# Substitutions in a nanobody designed against a Phytomonas Trm112p-like protein

Target, a Trm112p-like protein from an unclassified Phytomonas: MRLLTHNFIACLRCEAFPLEINASEVKIIPLEFDTEFTRCMLARIEWSYFLKAYQALQAKHDIVHSGNECGSFSFPESLEAADLSDDSELLHALHYAMNMVDVKSGVLRCSACETTYEINDFIPNFVLEGGK

Starting nanobody: EVQLVESGGGLVQAGGSLRLSCAASGSSYIILAMGWYRQAPGKQRVVVASIMRAGRAKYSNSVKGRFTISRDNAKNTVYLQMNSLKPEDTAVYYCWLFTINDSEYWGQGTQVTVSS

Backbone model:
Amino acid sequence: MRLLTHNFIACLRCEAFPLEINASEVKIIPLEFDTEFTRCMLARIEWSYFLKAYQALQAKHDIVHSGNECGSFSFPESLEAADLSDDSELLHALHYAMNMVDVKSGVLRCSACETTYEINDFIPNFVLEGGK
Amino acid sequence: EVQLVESGGGLVQAGGSLRLSCAASGSSYIILAMGWYRQAPGKQRVVVASIMRAGRAKYSNSVKGRFTISRDNAKNTVYLQMNSLKPEDTAVYYCWLFTINDSEYWGQGTQVTVSS
């Protein structure tokens, strides 16, 4: 699960957002830099929730910091006046954090209803137990 | 194969309203987000509005308070209610979706023309 994707996921049972990520394995997956995609997706995510999730992964998984030169970039709390030009260091770091940081294994947990969703081989499982 | 079918575009007078619809079919994956982009003549394609499966919507500043996005998850259909239309809203409007396997898909576009 790319970290970008997490920011589009609400609980299927109670619709609470965001879900807590308990990652057991994180990978850095190389992707070609796409400035238009990155800027467009940035307009759709909840920045505060994205930043909090990214910082939690950085704290627990050394590969997030050391897996790419962008891993040490410090994001601002607000992007309102940010430079998002094609060659900006910020936009490159956003591409890294959003698109290249990928949760291979772990659990998504709803803090409201405590429903869990396993992440296996980068894909979150949204089949609810009981098939209802 | 994922297919997107857009409808509801056309010609309308300034101050008028239009409702766009887009139905998605053929997706084997959960559709996390749906939305609308627009491209005015000679300009880049820009986001108008998007909506999550859970109903959280986001709008560009230029359409806030005038446009309303909604979706029907059972039909995999997204709607854009466009009120208080201005000549500046004239564009081709593209339906968009994003899946849990990180794929995005685009519609063919529908023309919206707002006359003064």

The site on the target includes an N-terminal stretch (Arg2, Thr5, Phe8, Ile9), a helix and the loop after it (Phe37, Cys40, Met41, Arg44, Glu46), and a C-terminal loop (Pro124, Phe126). Numbering is sequential along each chain and follows no antibody scheme. All structures and binding effects here are computed, and none is measured. Each mutant is built on and compared with the reference, the best design up to that point.

## 1. L32F and E104K

The L32F and E104K changes together seem to hurt predicted binding. In CDR1, Phe32 meets target Phe8 and Ile9 just as leucine does. In CDR3, Lys104 keeps the contact with target Phe37 and adds a salt bridge to target Asp34. However, framework Tyr37 loses its hydrogen bond and packing with target Arg44, which may outweigh that gain. Neither substitution is retained.

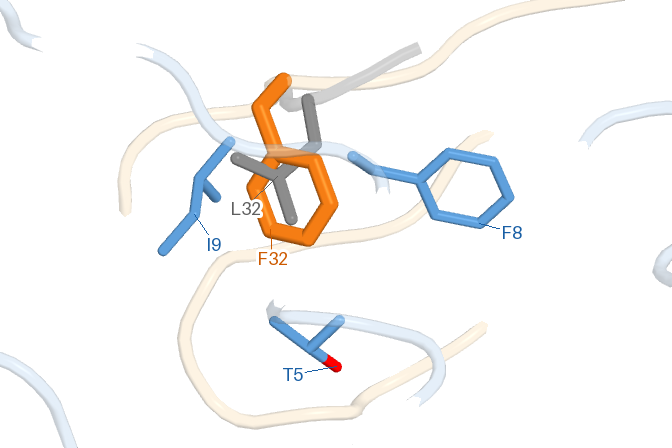
L32F beside target Thr5, Phe8 and Ile9, with the old side chain in gray, the new one in orange and target residues in blue. Here and below, any dashes link polar atoms that lie close in one sampled model; the discussion ignores those that don't recur across predictions.

## 2. D102E

In terms of predicted binding, D102E is an improvement over the reference. The CDR3 aspartate already forms a salt bridge with target Arg2 and a hydrogen bond with target Thr5. Glutamate, one methylene longer, keeps both, reaches target Met1 and hydrogen-bonds to the Arg2 backbone. The extra reach appears to be worth a closer approach to the like charge of the target's own Asp102. This mutant becomes the reference.

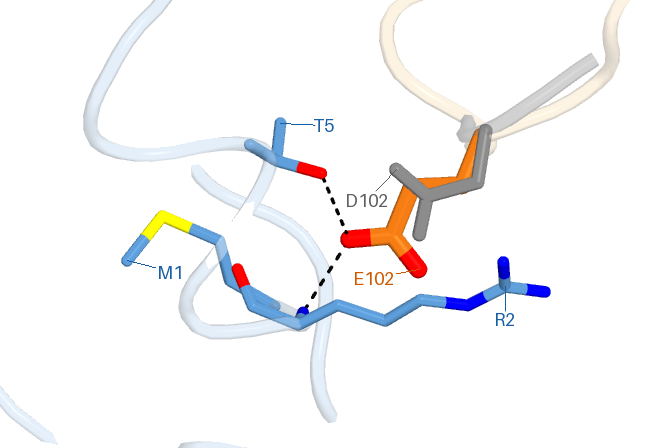
D102E with target Met1, Arg2 and Thr5.

## 3. L32V and R56I

If L32V and R56I are introduced, predicted binding is about unchanged. The smaller Val32 still touches target Phe8 and Ile9 but no longer Phe126. In CDR2, Ile56 lies against target Phe17, as arginine does. Most of the nonpolar contact survives, which may explain the tolerance. The reference stays as it is.

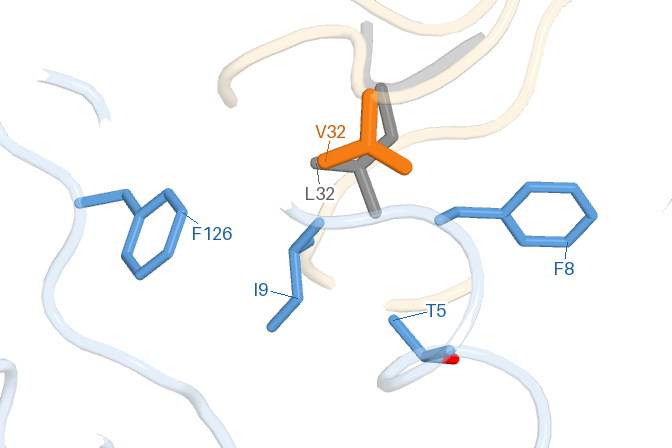
L32V with target Thr5, Phe8, Ile9 and Phe126.

## 4. E102H

The predicted outcome for E102H, with the reference as the point of comparison, is a loss. Histidine still hydrogen-bonds to target Arg2 and Thr5, but it gives up the salt bridge and the contact with target Met1. Hydrogen bonding alone does not seem to replace a negative charge beside Arg2. Glu102 is kept.

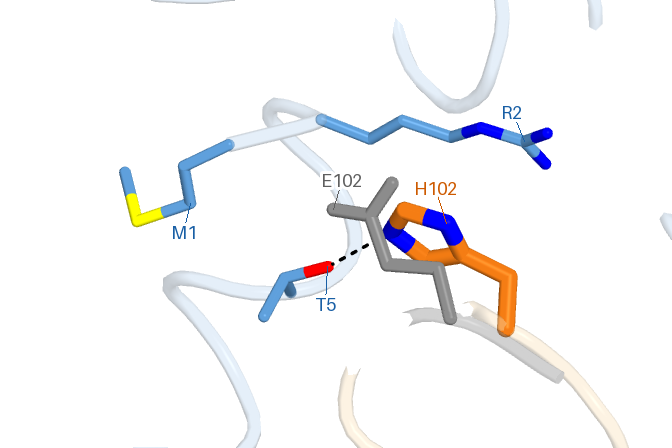
E102H with target Met1, Arg2 and Thr5.

## 5. M52T

Binding after M52T is predicted to be stronger. The CDR2 methionine rests against target Phe8, Ile9 and Phe17, whereas threonine only grazes Phe8. Meanwhile, nanobody Arg56 gains a hydrogen bond to the backbone of target Asn7. The lost packing does not explain a gain, but a shorter side chain may let the loop settle more favorably. Thr52 is carried forward.

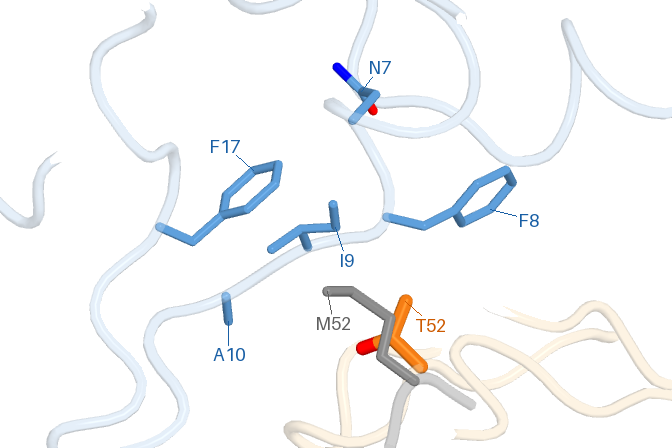
M52T with target Asn7, Phe8, Ile9, Ala10 and Phe17.

## 6. K58H and F98E

Applied to the reference, K58H and F98E strongly disfavor predicted binding. Before the change, Lys58 in CDR2 lies along target Arg44, hydrogen-bonds to the Ile45 backbone and forms a salt bridge with Glu46. Phe98 in CDR3 sits against target Thr5, Phe8 and Met41. The mutant cannot be placed reliably on the target, so its contacts are unknown. Losing the lysine charge and pushing a carboxylate into a largely nonpolar patch are both plausible causes. Both substitutions are discarded.

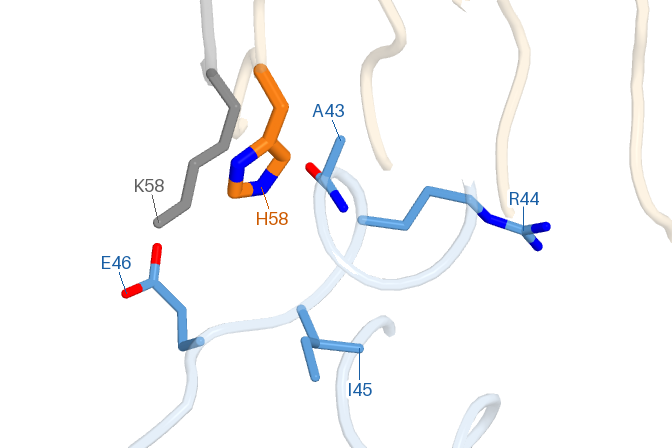
K58H with target Ala43, Arg44, Ile45 and Glu46.

## 7. I100W and E102F

The I100W and E102F changes seem to weaken modelled binding. In CDR3, Trp100 keeps target Pro124 but trades Phe126 for Met1, Thr5 and Val127. Phe102 spreads over target Arg2, Leu4, Thr5, Phe37 and Met41, without glutamate's salt bridge or hydrogen bonds. The nanobody shifts, and its Ala33 loses target Phe8. The added aromatic surface apparently fails to compensate, and the reference is unchanged.

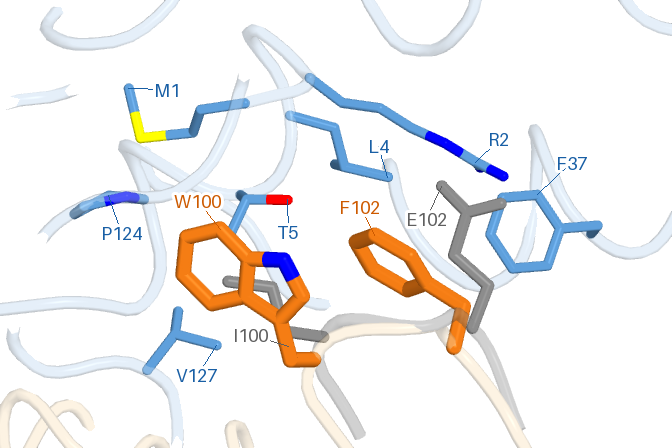
E102F and I100W, with the old binder superposed on the new pose, near target Met1, Arg2, Leu4, Thr5, Phe37, Pro124 and Val127.

## 8. A33I

For predicted binding, A33I is a step forward from the reference. This CDR1 position contacts target Phe8 before and after, and the larger side chain probably fills the space beside the ring better. Nanobody Arg56 and Lys58 also gain hydrogen bonds with target Arg44, each involving backbone atoms, while the backbone of Glu102 loses one to target Arg2. Ile33 joins the reference.

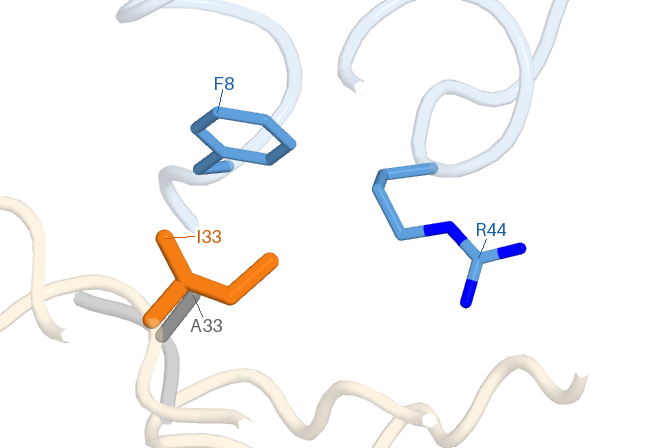
A33I with target Phe8 and Arg44.

## 9. S50A and A54T

If S50A and A54T are introduced in CDR2, the predicted result is impaired binding. Ala50 stays against target Arg44 but lacks serine's hydroxyl. Thr54 makes firmer contact with target Glu15, which alanine only brushes. Nanobody Arg56 and Lys58 lose their hydrogen bonds with Arg44, a possible source of the loss that cannot be assigned to either substitution. Neither is kept.

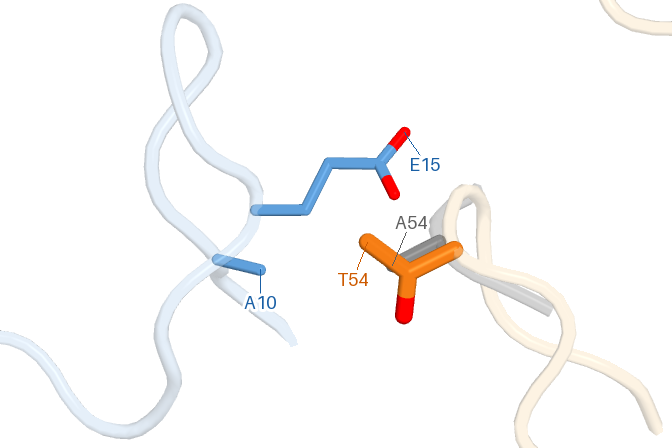
A54T with target Ala10 and Glu15.

## 10. Y59F and F98T

Against the reference, the predicted outcome for Y59F and F98T is a large loss. Tyr59 in CDR2 has only a marginal contact with target Arg44, whereas Phe98 covers target Thr5 and Phe8. Neither replacement holds a stable contact. Removing the large side chain at 98 is the likelier cause, although the pair does not isolate it. The reference stands.

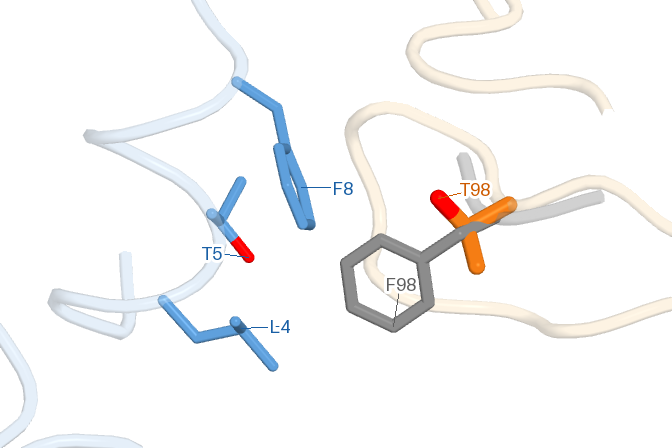
F98T with target Leu4, Thr5 and Phe8.

## 11. S50T

Binding after S50T is expected to be about the same. Threonine keeps serine's contact with target Arg44 and adds a hydrogen bond to it, while the backbone of nanobody Lys58 loses its own bond to that residue. The two effects may cancel. Ser50 remains.

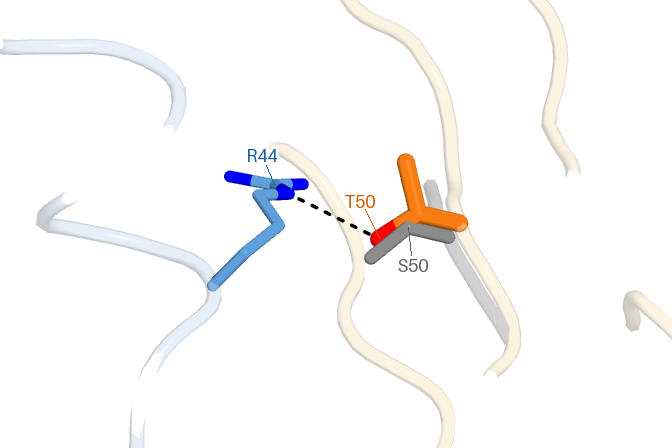
S50T with target Arg44.

## 12. L32I and F98Y

Applied to the reference, L32I and F98Y favor predicted binding. Ile32 retains target Phe8 and Ile9 and also reaches Thr5. Tyr98 preserves the ring's contacts with target Thr5 and Phe8 and adds a hydrogen bond to Thr5. Both conservative changes appear to refine the fit to the same patch, so the credit cannot be divided. Both are carried forward.

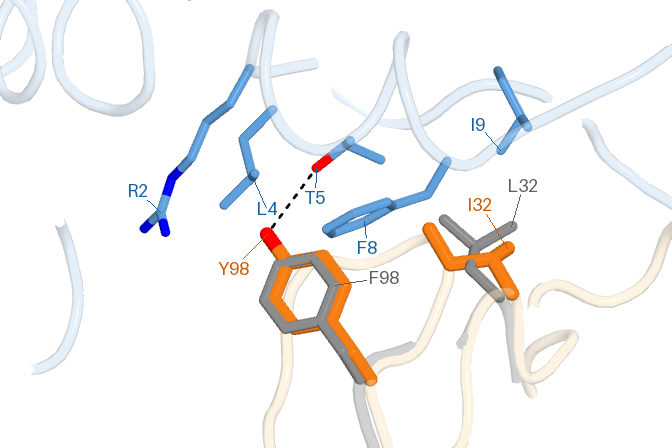
F98Y and L32I with target Arg2, Leu4, Thr5, Phe8 and Ile9.

## 13. R56D

The R56D change seems to hurt binding in the model. In this reference, Arg56 hydrogen-bonds to the backbone of target Asn7, lies against Phe17 and forms a salt bridge with Glu46. Aspartate loses all of these and brings a like charge near Glu46. Since isoleucine is tolerated here in mutant 3, repulsion and lost packing may matter more than the missing positive charge. Arg56 is kept.

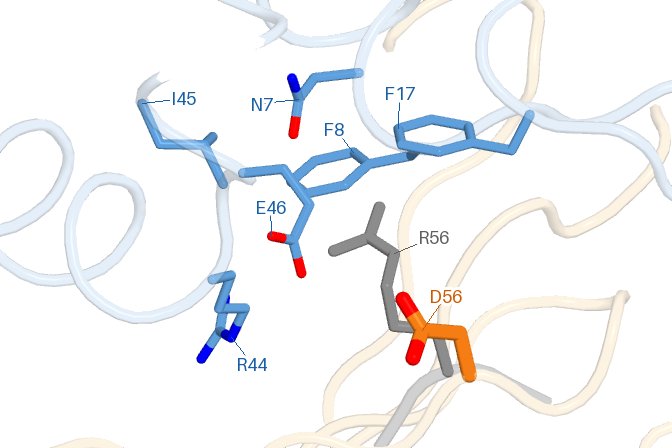
R56D with target Asn7, Phe8, Phe17, Arg44, Ile45 and Glu46.

## 14. I33D

In terms of predicted binding, I33D is a step backward from the reference. Aspartate still touches target Phe8 and even forms a salt bridge with target Arg44. Stripping water from a carboxylate beside an aromatic ring probably costs more than the ion pair returns. Ile33 is kept.

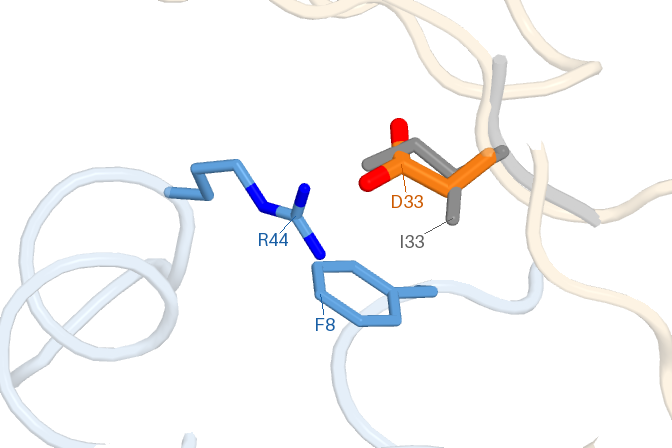
I33D with target Phe8 and Arg44.

## 15. Y98L

If Y98L is introduced, the prediction is essentially no change in binding. Leucine keeps the contact with target Phe8 but loses tyrosine's packing and hydrogen bond with Thr5. This suggests that nonpolar bulk against Phe8 matters more than the ring or its hydroxyl. Tyr98 remains.

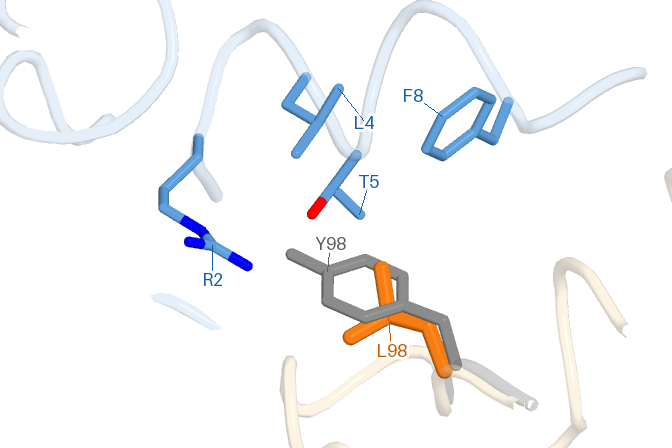
Y98L with target Arg2, Leu4, Thr5 and Phe8.

## The best design and what the target favors

The best design is mutant 12, which carries L32I, A33I, M52T, F98Y and D102E. It is predicted to bind far better than the starting nanobody, and its interface is modelled with confidence.

Final sequence: EVQLVESGGGLVQAGGSLRLSCAASGSSYIIIIMGWYRQAPGKQRVVVASITRAGRAKYSNSVKGRFTISRDNAKNTVYLQMNSLKPEDTAVYYCWLYTINESEYWGQGTQVTVSS

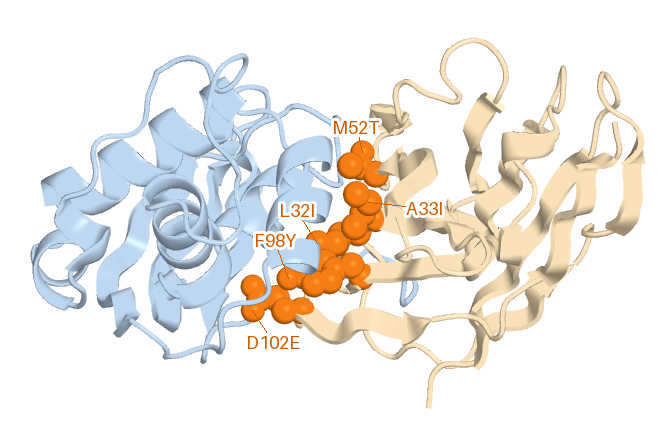
The final complex, with the target in pale blue, the nanobody in pale orange and the side chains that differ from the start as orange spheres.

The predictions favor a close nonpolar fit around target Phe8, supplied by isoleucine at nanobody positions 32 and 33 and a large hydrophobic side chain at 98, where tyrosine and leucine perform alike. Nearby, position 52 does better with a small threonine than with methionine.

Around this core, the predictions favor glutamate at nanobody position 102, facing target Arg2 and Thr5. The best design also keeps Arg56 and Lys58 paired with target Glu46, Tyr37 and Ser50 against target Arg44, and Ile30 and Ile100 on the target's C-terminal loop.

The predictions argue against an acidic residue at nanobody position 33 or 56, and against removing the charge at 102. Glutamate or threonine at 98 accompanies the largest losses, though each comes with a second substitution. A new salt bridge or hydrogen bond does not by itself ensure a predicted gain, particularly when it replaces packing against target Phe8 or coincides with lost bonds to target Arg44.